Mutating a minibinder against a bacterial leucine-rich repeat protein

The target was a leucine-rich repeat (LRR)-containing protein from a Verrucomicrobiales bacterium.

Target sequence: MKQLLLICAVVALVGCGKATKEKGAQIKAAADDRAVAEKKATETATIPQQPKTTSEKLITDPIVEKAIREKLKKPTGELTKADYEKVTRLVLNGEGLTSLKELEKLTQLKTLYLIGNQLTSVKELEKLTQLTWLNLNGNKLTDVKGLENLDQLKDLDLYNNPDLTKAQVDQLQKALLNCKIHSNPTK

Starting binder sequence: SREAEKERLKRELAQIKAEDEQYAEEVQRILARDGLGKEERARIKQEGMRERSKIHKEYSRTADELEAL

Computed backbone of the complex, before any changes:
């Protein structure tokens, strides 16, 4: 049953140009809404005299916060350090992420999906030493610094990062002897 | 039984992983075709990511269920 649905979804992608064009416009509108949300949050954050008083708000990116709340089934209320330590798996595909700064606080992550973002660097992942599965397919990585010491990593997807070189992938493979690295470097 | 349920979940995880890999391969095969315009390529990539996100969230939920046993 699921296999049949998967094949139908792929065929629909190819066979329905007009419908996919309309879906493309919808996705663009969602990206615009994210930009508006970021501007509004920034303007609110510029209200003066509010010191950074507590650790109640360790994660401020609304995309990352939403993903954490969905994972924990905690849609409202304060996210505590103990809550962040419960997050072991996170799916952030296609979210338009350009920075991983706030993810470095999720030190218990074992599985992280980041397909189709706009990442150029992954240095912020260097302390996520519990990672066993990491998917970075379809980003804009220019290096893989930060991944060399992720000794628990078993599966790493680096497909479709056109600025990564074979030499960079080979060097990483030497550091991660027990990791299956998926890649297609052209340089 | 608890052991039978664990084995069922392990088989389900393997199936979900295989579905994801097959889907990813199909998307790459489609993207490798000549004649795709820039908009069409972007649309295929985005829809592919949307479907894979559903698969990855299913895997995550099932893995959590297994760990709870």

All complex structures were predicted, and the effects on binding were computed from those models rather than measured.

1. The first round made E19->W in the binder's first helix, where the glutamate had rested against target K2. Predicted binding was essentially unchanged, and the starting sequence remained the working design. The tryptophan found no lasting partner, suggesting that the K2 contact was worth little.

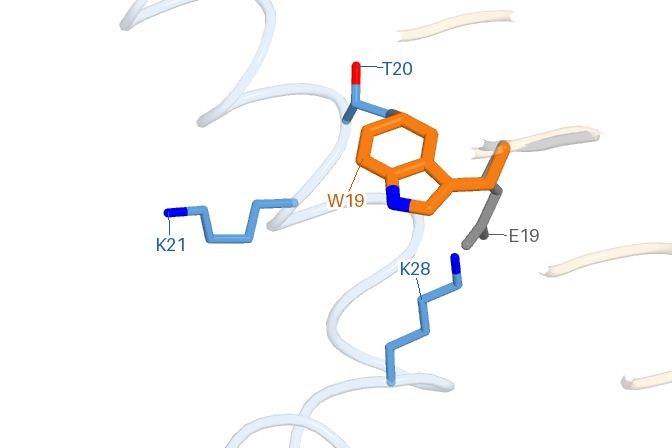
E19->W near target T20, K21 and K28, with the old binder overlaid on the new pose, the old side chain gray, the new one orange and target residues blue. Here and below, any dashes link polar atoms that lie close in one sampled model; some don't hold up in repeat predictions, and the text doesn't count them.

2. Q22->H, S53->M and E67->G came together. Q22 had hydrogen-bonded to target Q3 and S53 to target N93, while E67 had formed a salt bridge with target R89. The combination was computed to be neutral and was not kept. H22 and G67 lost steady contact, and M53 lay against target N93 and I115 in a shifted pose. New contacts from binder A24 to target Y159 and binder Q28 to target N184 may have offset the lost polar interactions.

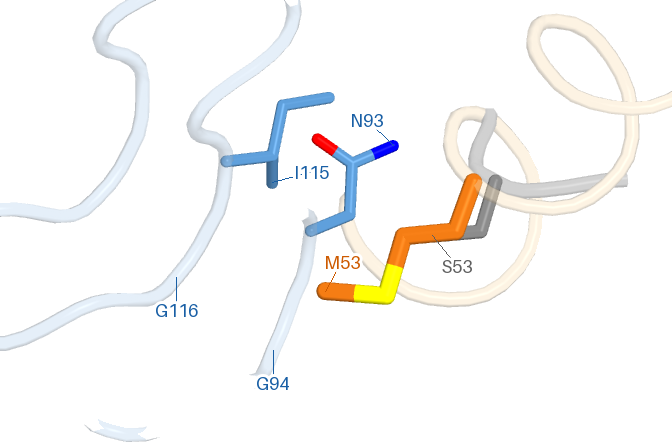
S53->M beside target N93, G94, I115 and G116, with the old binder overlaid on the new pose.

3. K57->Y replaced a second-helix lysine that had leaned on target V91. This single mutation was predicted to strengthen binding greatly and entered the working design. The tyrosine still met V91, but the pose moved, bringing binder H56 against target I115 and taking binder E26 off target V10. An aromatic ring probably covered the valine better than a flexible, charged chain did. Removing a positive charge from the helix facing target K71 and R89 may also have helped.

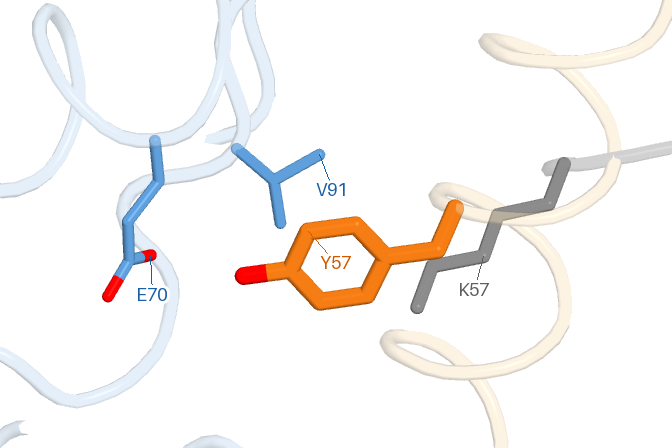
K57->Y with target E70 and V91.

4. Q28->N shortened a first-helix amide that had touched target Y159 and hydrogen-bonded to target N160. No real change in binding was predicted, so Q28 stayed. Asparagine preserved both interactions as the pose adjusted, which suggested that these target loops could accommodate either amide length.

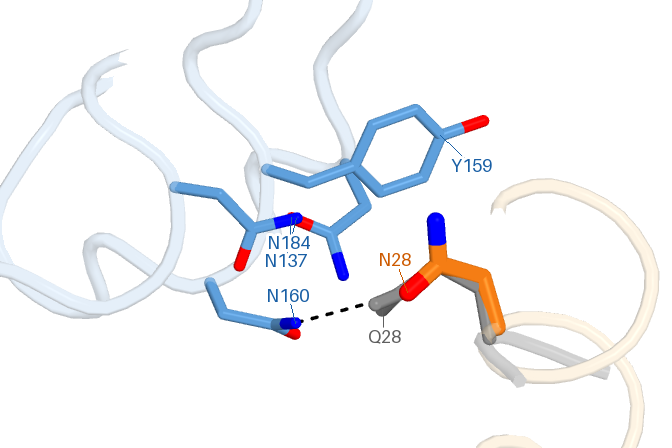
Q28->N among target N137, Y159, N160 and N184.

5. This round paired Q15->R with M49->Y. Q15 had no regular partner, whereas M49, in the second helix, had lain across target N93, G94 and I115. The pair gave a predicted loss and was dropped. R15 remained unengaged, and Y49 settled against target I115 and G116 in an altered pose, giving up N93 and G94. The rigid ring may have fitted poorly in this setting, but its effect could not be separated from that of the arginine.

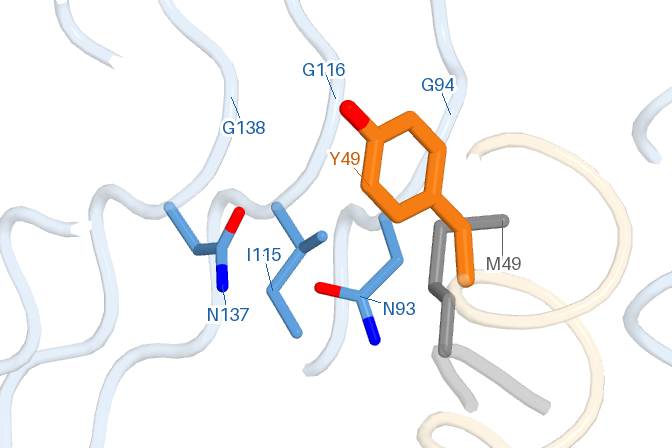
M49->Y with target N93, G94, I115, G116, N137 and G138.

6. E19->K, M49->L and Y59->R were made at once. E19 had only grazed target K2, M49 had covered target N93, G94 and I115, and Y59 had rested on target W133. The variant was expected to be a much weaker binder and was discarded. It could not be placed reliably on the target, leaving no new contacts to inspect. Losing the aromatic partner of W133 was one plausible cause, though either of the other mutations could have contributed.

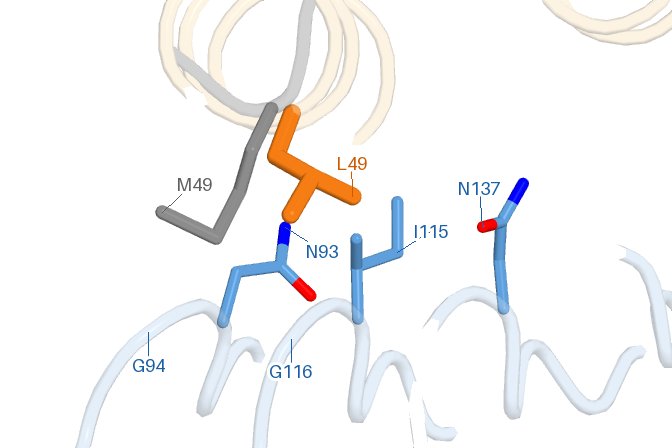
M49->L laid onto the earlier pose, near target N93, G94 and I115.

7. Next came E21->D, E40->R and S60->D. E21 had formed a salt bridge with target K180 and touched target H182, while sitting near the like charge of target D155. E40 had no steady contact, and S60 had hydrogen-bonded to target K71 and touched target R89. The set was computed to be favorable, and all three joined the working design. D60 now formed salt bridges with both K71 and R89 and touched target V91. D21 lost K180 and H182 but stayed near D155, and R40 found no partner. A carboxylate between two basic side chains was the likeliest source of the gain, although the pose also moved and no variant isolated it.

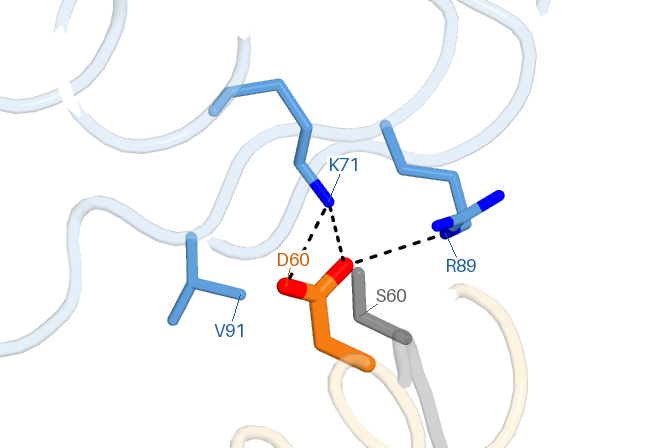
S60->D with target K71, R89 and V91.

8. R52->Y and D60->N each removed a charge from the second helix. R52 had touched target I115 and paired with target D157, while D60 had bridged target K71 and R89 and touched target V91. Together they were predicted to weaken binding, and neither was retained. Y52 kept only I115, and N60 lay against R89 and hydrogen-bonded to target T111 and Y113. Those bonds, and a new salt bridge from binder D21 to target K180, apparently did not repay the charge pairs lost at the two sites.

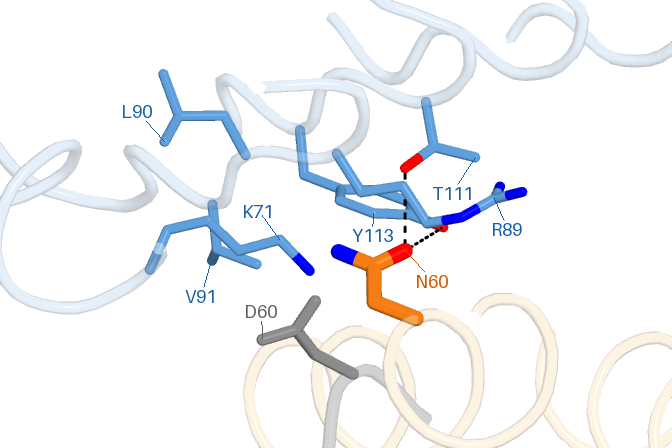
D60->N with target K71, R89, T111 and Y113.

9. I44->M, Y59->M and D64->Y were spread along the second helix. I44 had contacted target L13, Y59 had contacted target W133, and D64 had formed salt bridges with target K71 and R89. A large predicted loss followed, leaving the working design as it was. No dependable complex emerged. Removing both an acid from the basic patch and a ring from W133 could explain this, but the individual costs were unknown.

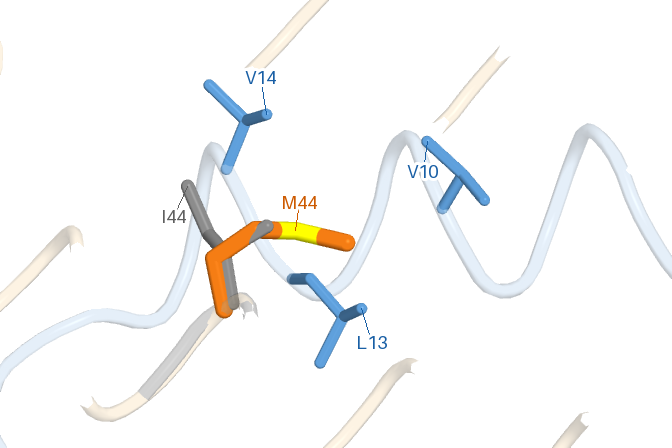
I44->M laid onto the earlier pose, beside target V10, L13 and V14.

10. I44->V, R52->M and H56->Q were tried together. I44 had touched target L13, and R52 had engaged target I115 and D157. H56 had hydrogen-bonded to target N93 while nestled among target Y113, I115 and N135. The mutations were computed to be strongly unfavorable and were set aside. The binding arrangement was too uncertain to interpret. Chemically, methionine could not replace the salt bridge to D157, and glutamine lacked the histidine's ring, so either may have mattered.

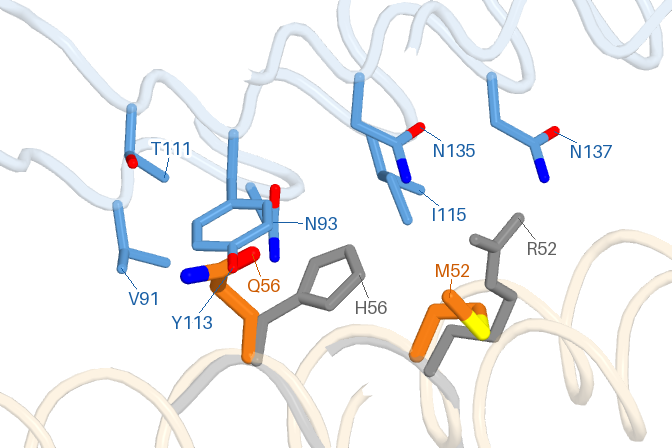
H56->Q and R52->M laid onto the earlier pose, near target N93, Y113, I115 and N135.

11. This round combined I44->Y, M49->S and H56->V. I44 had met target L13, M49 now lay over target I115, G116 and N137, and H56 had engaged target N93, Y113, I115 and N135. Binding was predicted to weaken sharply, and the variant was not carried forward. Its position on the target was unresolved. The smaller side chains at 49 and 56 would probably have left I115 poorly covered, and valine could not hydrogen-bond to N93, though the added bulk at 44 might also have cost something.

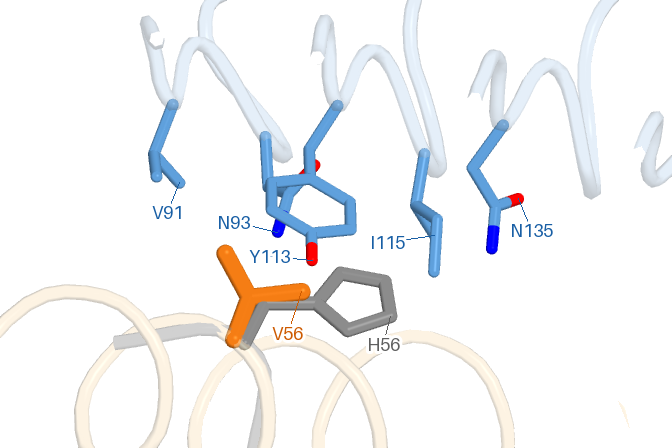
H56->V laid onto the earlier pose, among target V91, N93, Y113, I115 and N135.

12. K17->Y, E51->W and Y57->L involved both helices. K17 had lain against target W133 and formed a salt bridge with target D155, E51 had no consistent partner, and Y57 had covered target V91. The result was expected to be a weaker binder and was not adopted. Y17 kept W133 but made a hydrogen bond to D155 in place of the salt bridge, W51 reached target Q26, and L57 still touched V91. The lost charge pair or the lost ring at 57 may have outweighed the added contact.

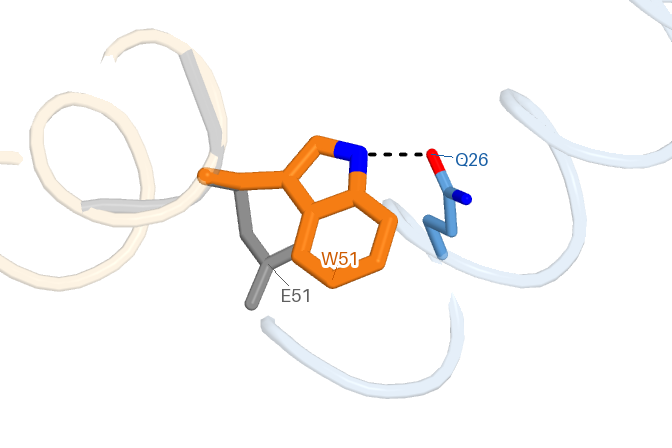
E51->W beside target Q26, with the old binder overlaid on the new pose.

13. E47->L, G48->V and Y59->I followed. E47 had touched target L13, G48 had made no stable contact, and Y59 had rested against target W133. The predicted loss was large, so the working design stood. The modelling gave no trustworthy arrangement of the two chains. As in rounds 6 and 9, Y59 had been replaced, hinting that its ring mattered. However, valine and isoleucine are beta-branched and might also have disturbed the binder's own helix packing.

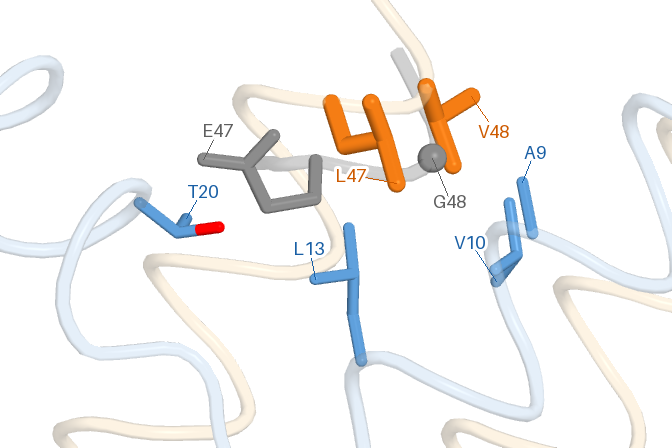
E47->L and G48->V with target A9, V10, L13 and T20.

14. M49->Y was now paired with I55->M. M49 had covered target I115, G116 and N137, and I55 had touched target L6. The pair was predicted to strengthen binding, and both mutations entered the working design. In a shifted pose, Y49 kept the methionine's partners and extended to target G138, while M55 had no steady contact. A flat ring lying over glycine-containing loops was a plausible benefit. Yet the same tyrosine had been part of a predicted loss in round 5, so the difference could have come from the accompanying mutations or from the changes adopted in round 7.

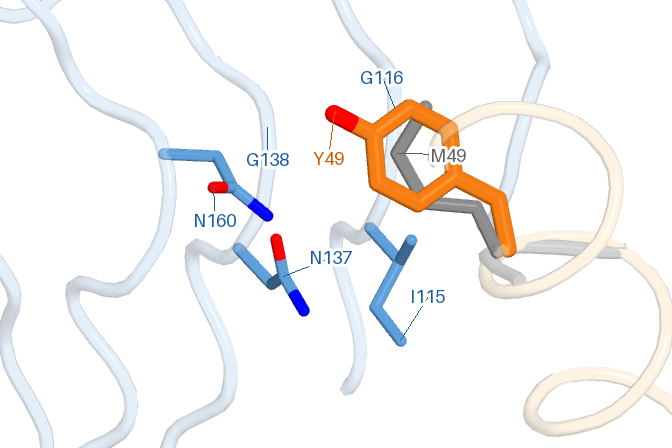
M49->Y with target I115, G116, N137, G138 and N160, with the old binder overlaid on the new pose.

15. I30->Y and D64->S changed one residue in each helix. By this stage I30 had no regular target contact, while D64 still paired with target K71 and R89. This combination was computed to be highly unfavorable and was dropped. No reliable bound structure was obtained. Loss of the D64 salt bridges was the simplest reading and agreed with round 9, although a bulky tyrosine at 30 could not be excluded as the cause.

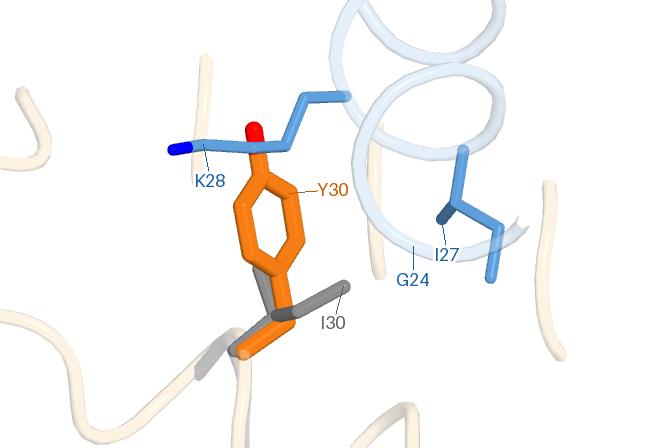
I30->Y laid onto the earlier pose, near target G24, I27 and K28.

16. Q28->E turned an amide into an acid where the glutamine had touched target Y159 and hydrogen-bonded to target N184. The outcome was a predicted loss, and Q28 was retained. E28 kept both interactions and added a hydrogen bond to target N160, so the contacts did not explain the result. Partly burying a charge against neutral side chains may have been costly, which would fit the tolerance of asparagine in round 4.

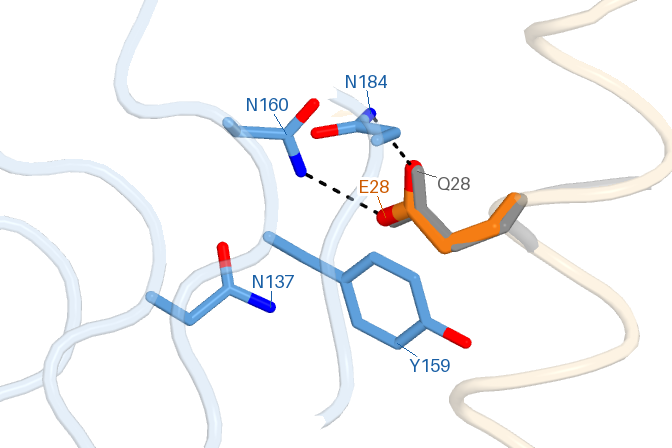
Q28->E among target N137, Y159, N160 and N184, with the old binder overlaid on the new pose.

17. E19->G removed a first-helix side chain that no longer made steady contact with the target. The computed effect was negligible, and the mutation was not kept. Glycine had no partner either. Together with the tryptophan in round 1, this suggested that position 19 contributed little to the interface.

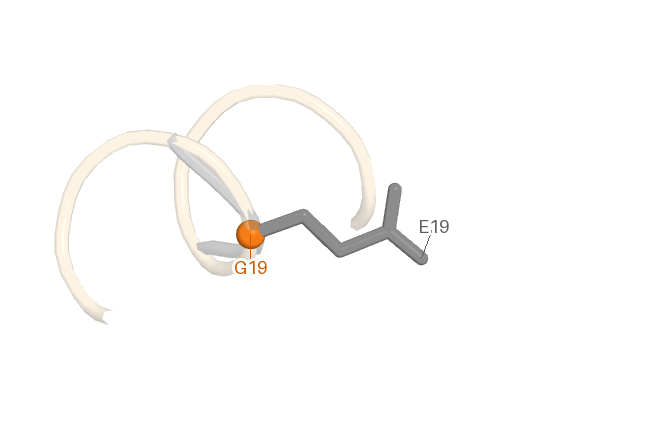
E19->G, with the old binder overlaid on the new pose and no target residue near enough to draw.

The best design overall came from round 14 and carried E21->D, E40->R, M49->Y, I55->M, K57->Y and S60->D. Its interface was modelled with confidence, and it was expected to be a much stronger binder than the starting design.

Final binder sequence: SREAEKERLKRELAQIKAEDDQYAEEVQRILARDGLGKERRARIKQEGYRERSKMHYEYDRTADELEAL

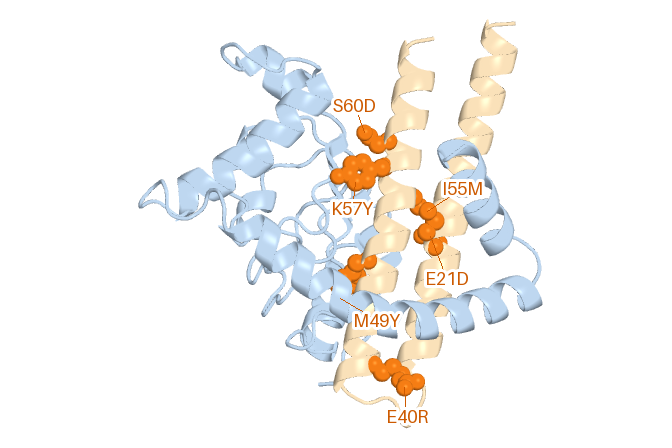
The final complex, with the target pale blue, the binder pale orange and side chains that differ from the start as orange spheres.

The predictions favored a binder whose second helix matched a basic patch and the exposed nonpolar side chains beside it. Acids at binder positions 60 and 64 paired with target K71 and R89, while the nearby binder E67 appeared more dispensable. Tyrosine at binder 57, over target V91, gave the only predicted gain traceable to a single mutation. Binder Y59 covered target W133, and binder H56 combined a ring against target Y113 and I115 with a hydrogen bond to target N93. Binder Y49 suited the loops around target G116 and G138, though only in one of the two settings tried.

The favored designs also kept positive charges at binder 17 and 52, opposite target D155 and D157, and a neutral amide at binder 28 against target Y159. The predictions argued directly against glutamate at 28. They also disfavored variants that neutralized binder K17, R52, D60 or D64 or removed the rings of binder H56, Y57 or Y59, although that evidence came from combined mutations and did not establish each residue's share.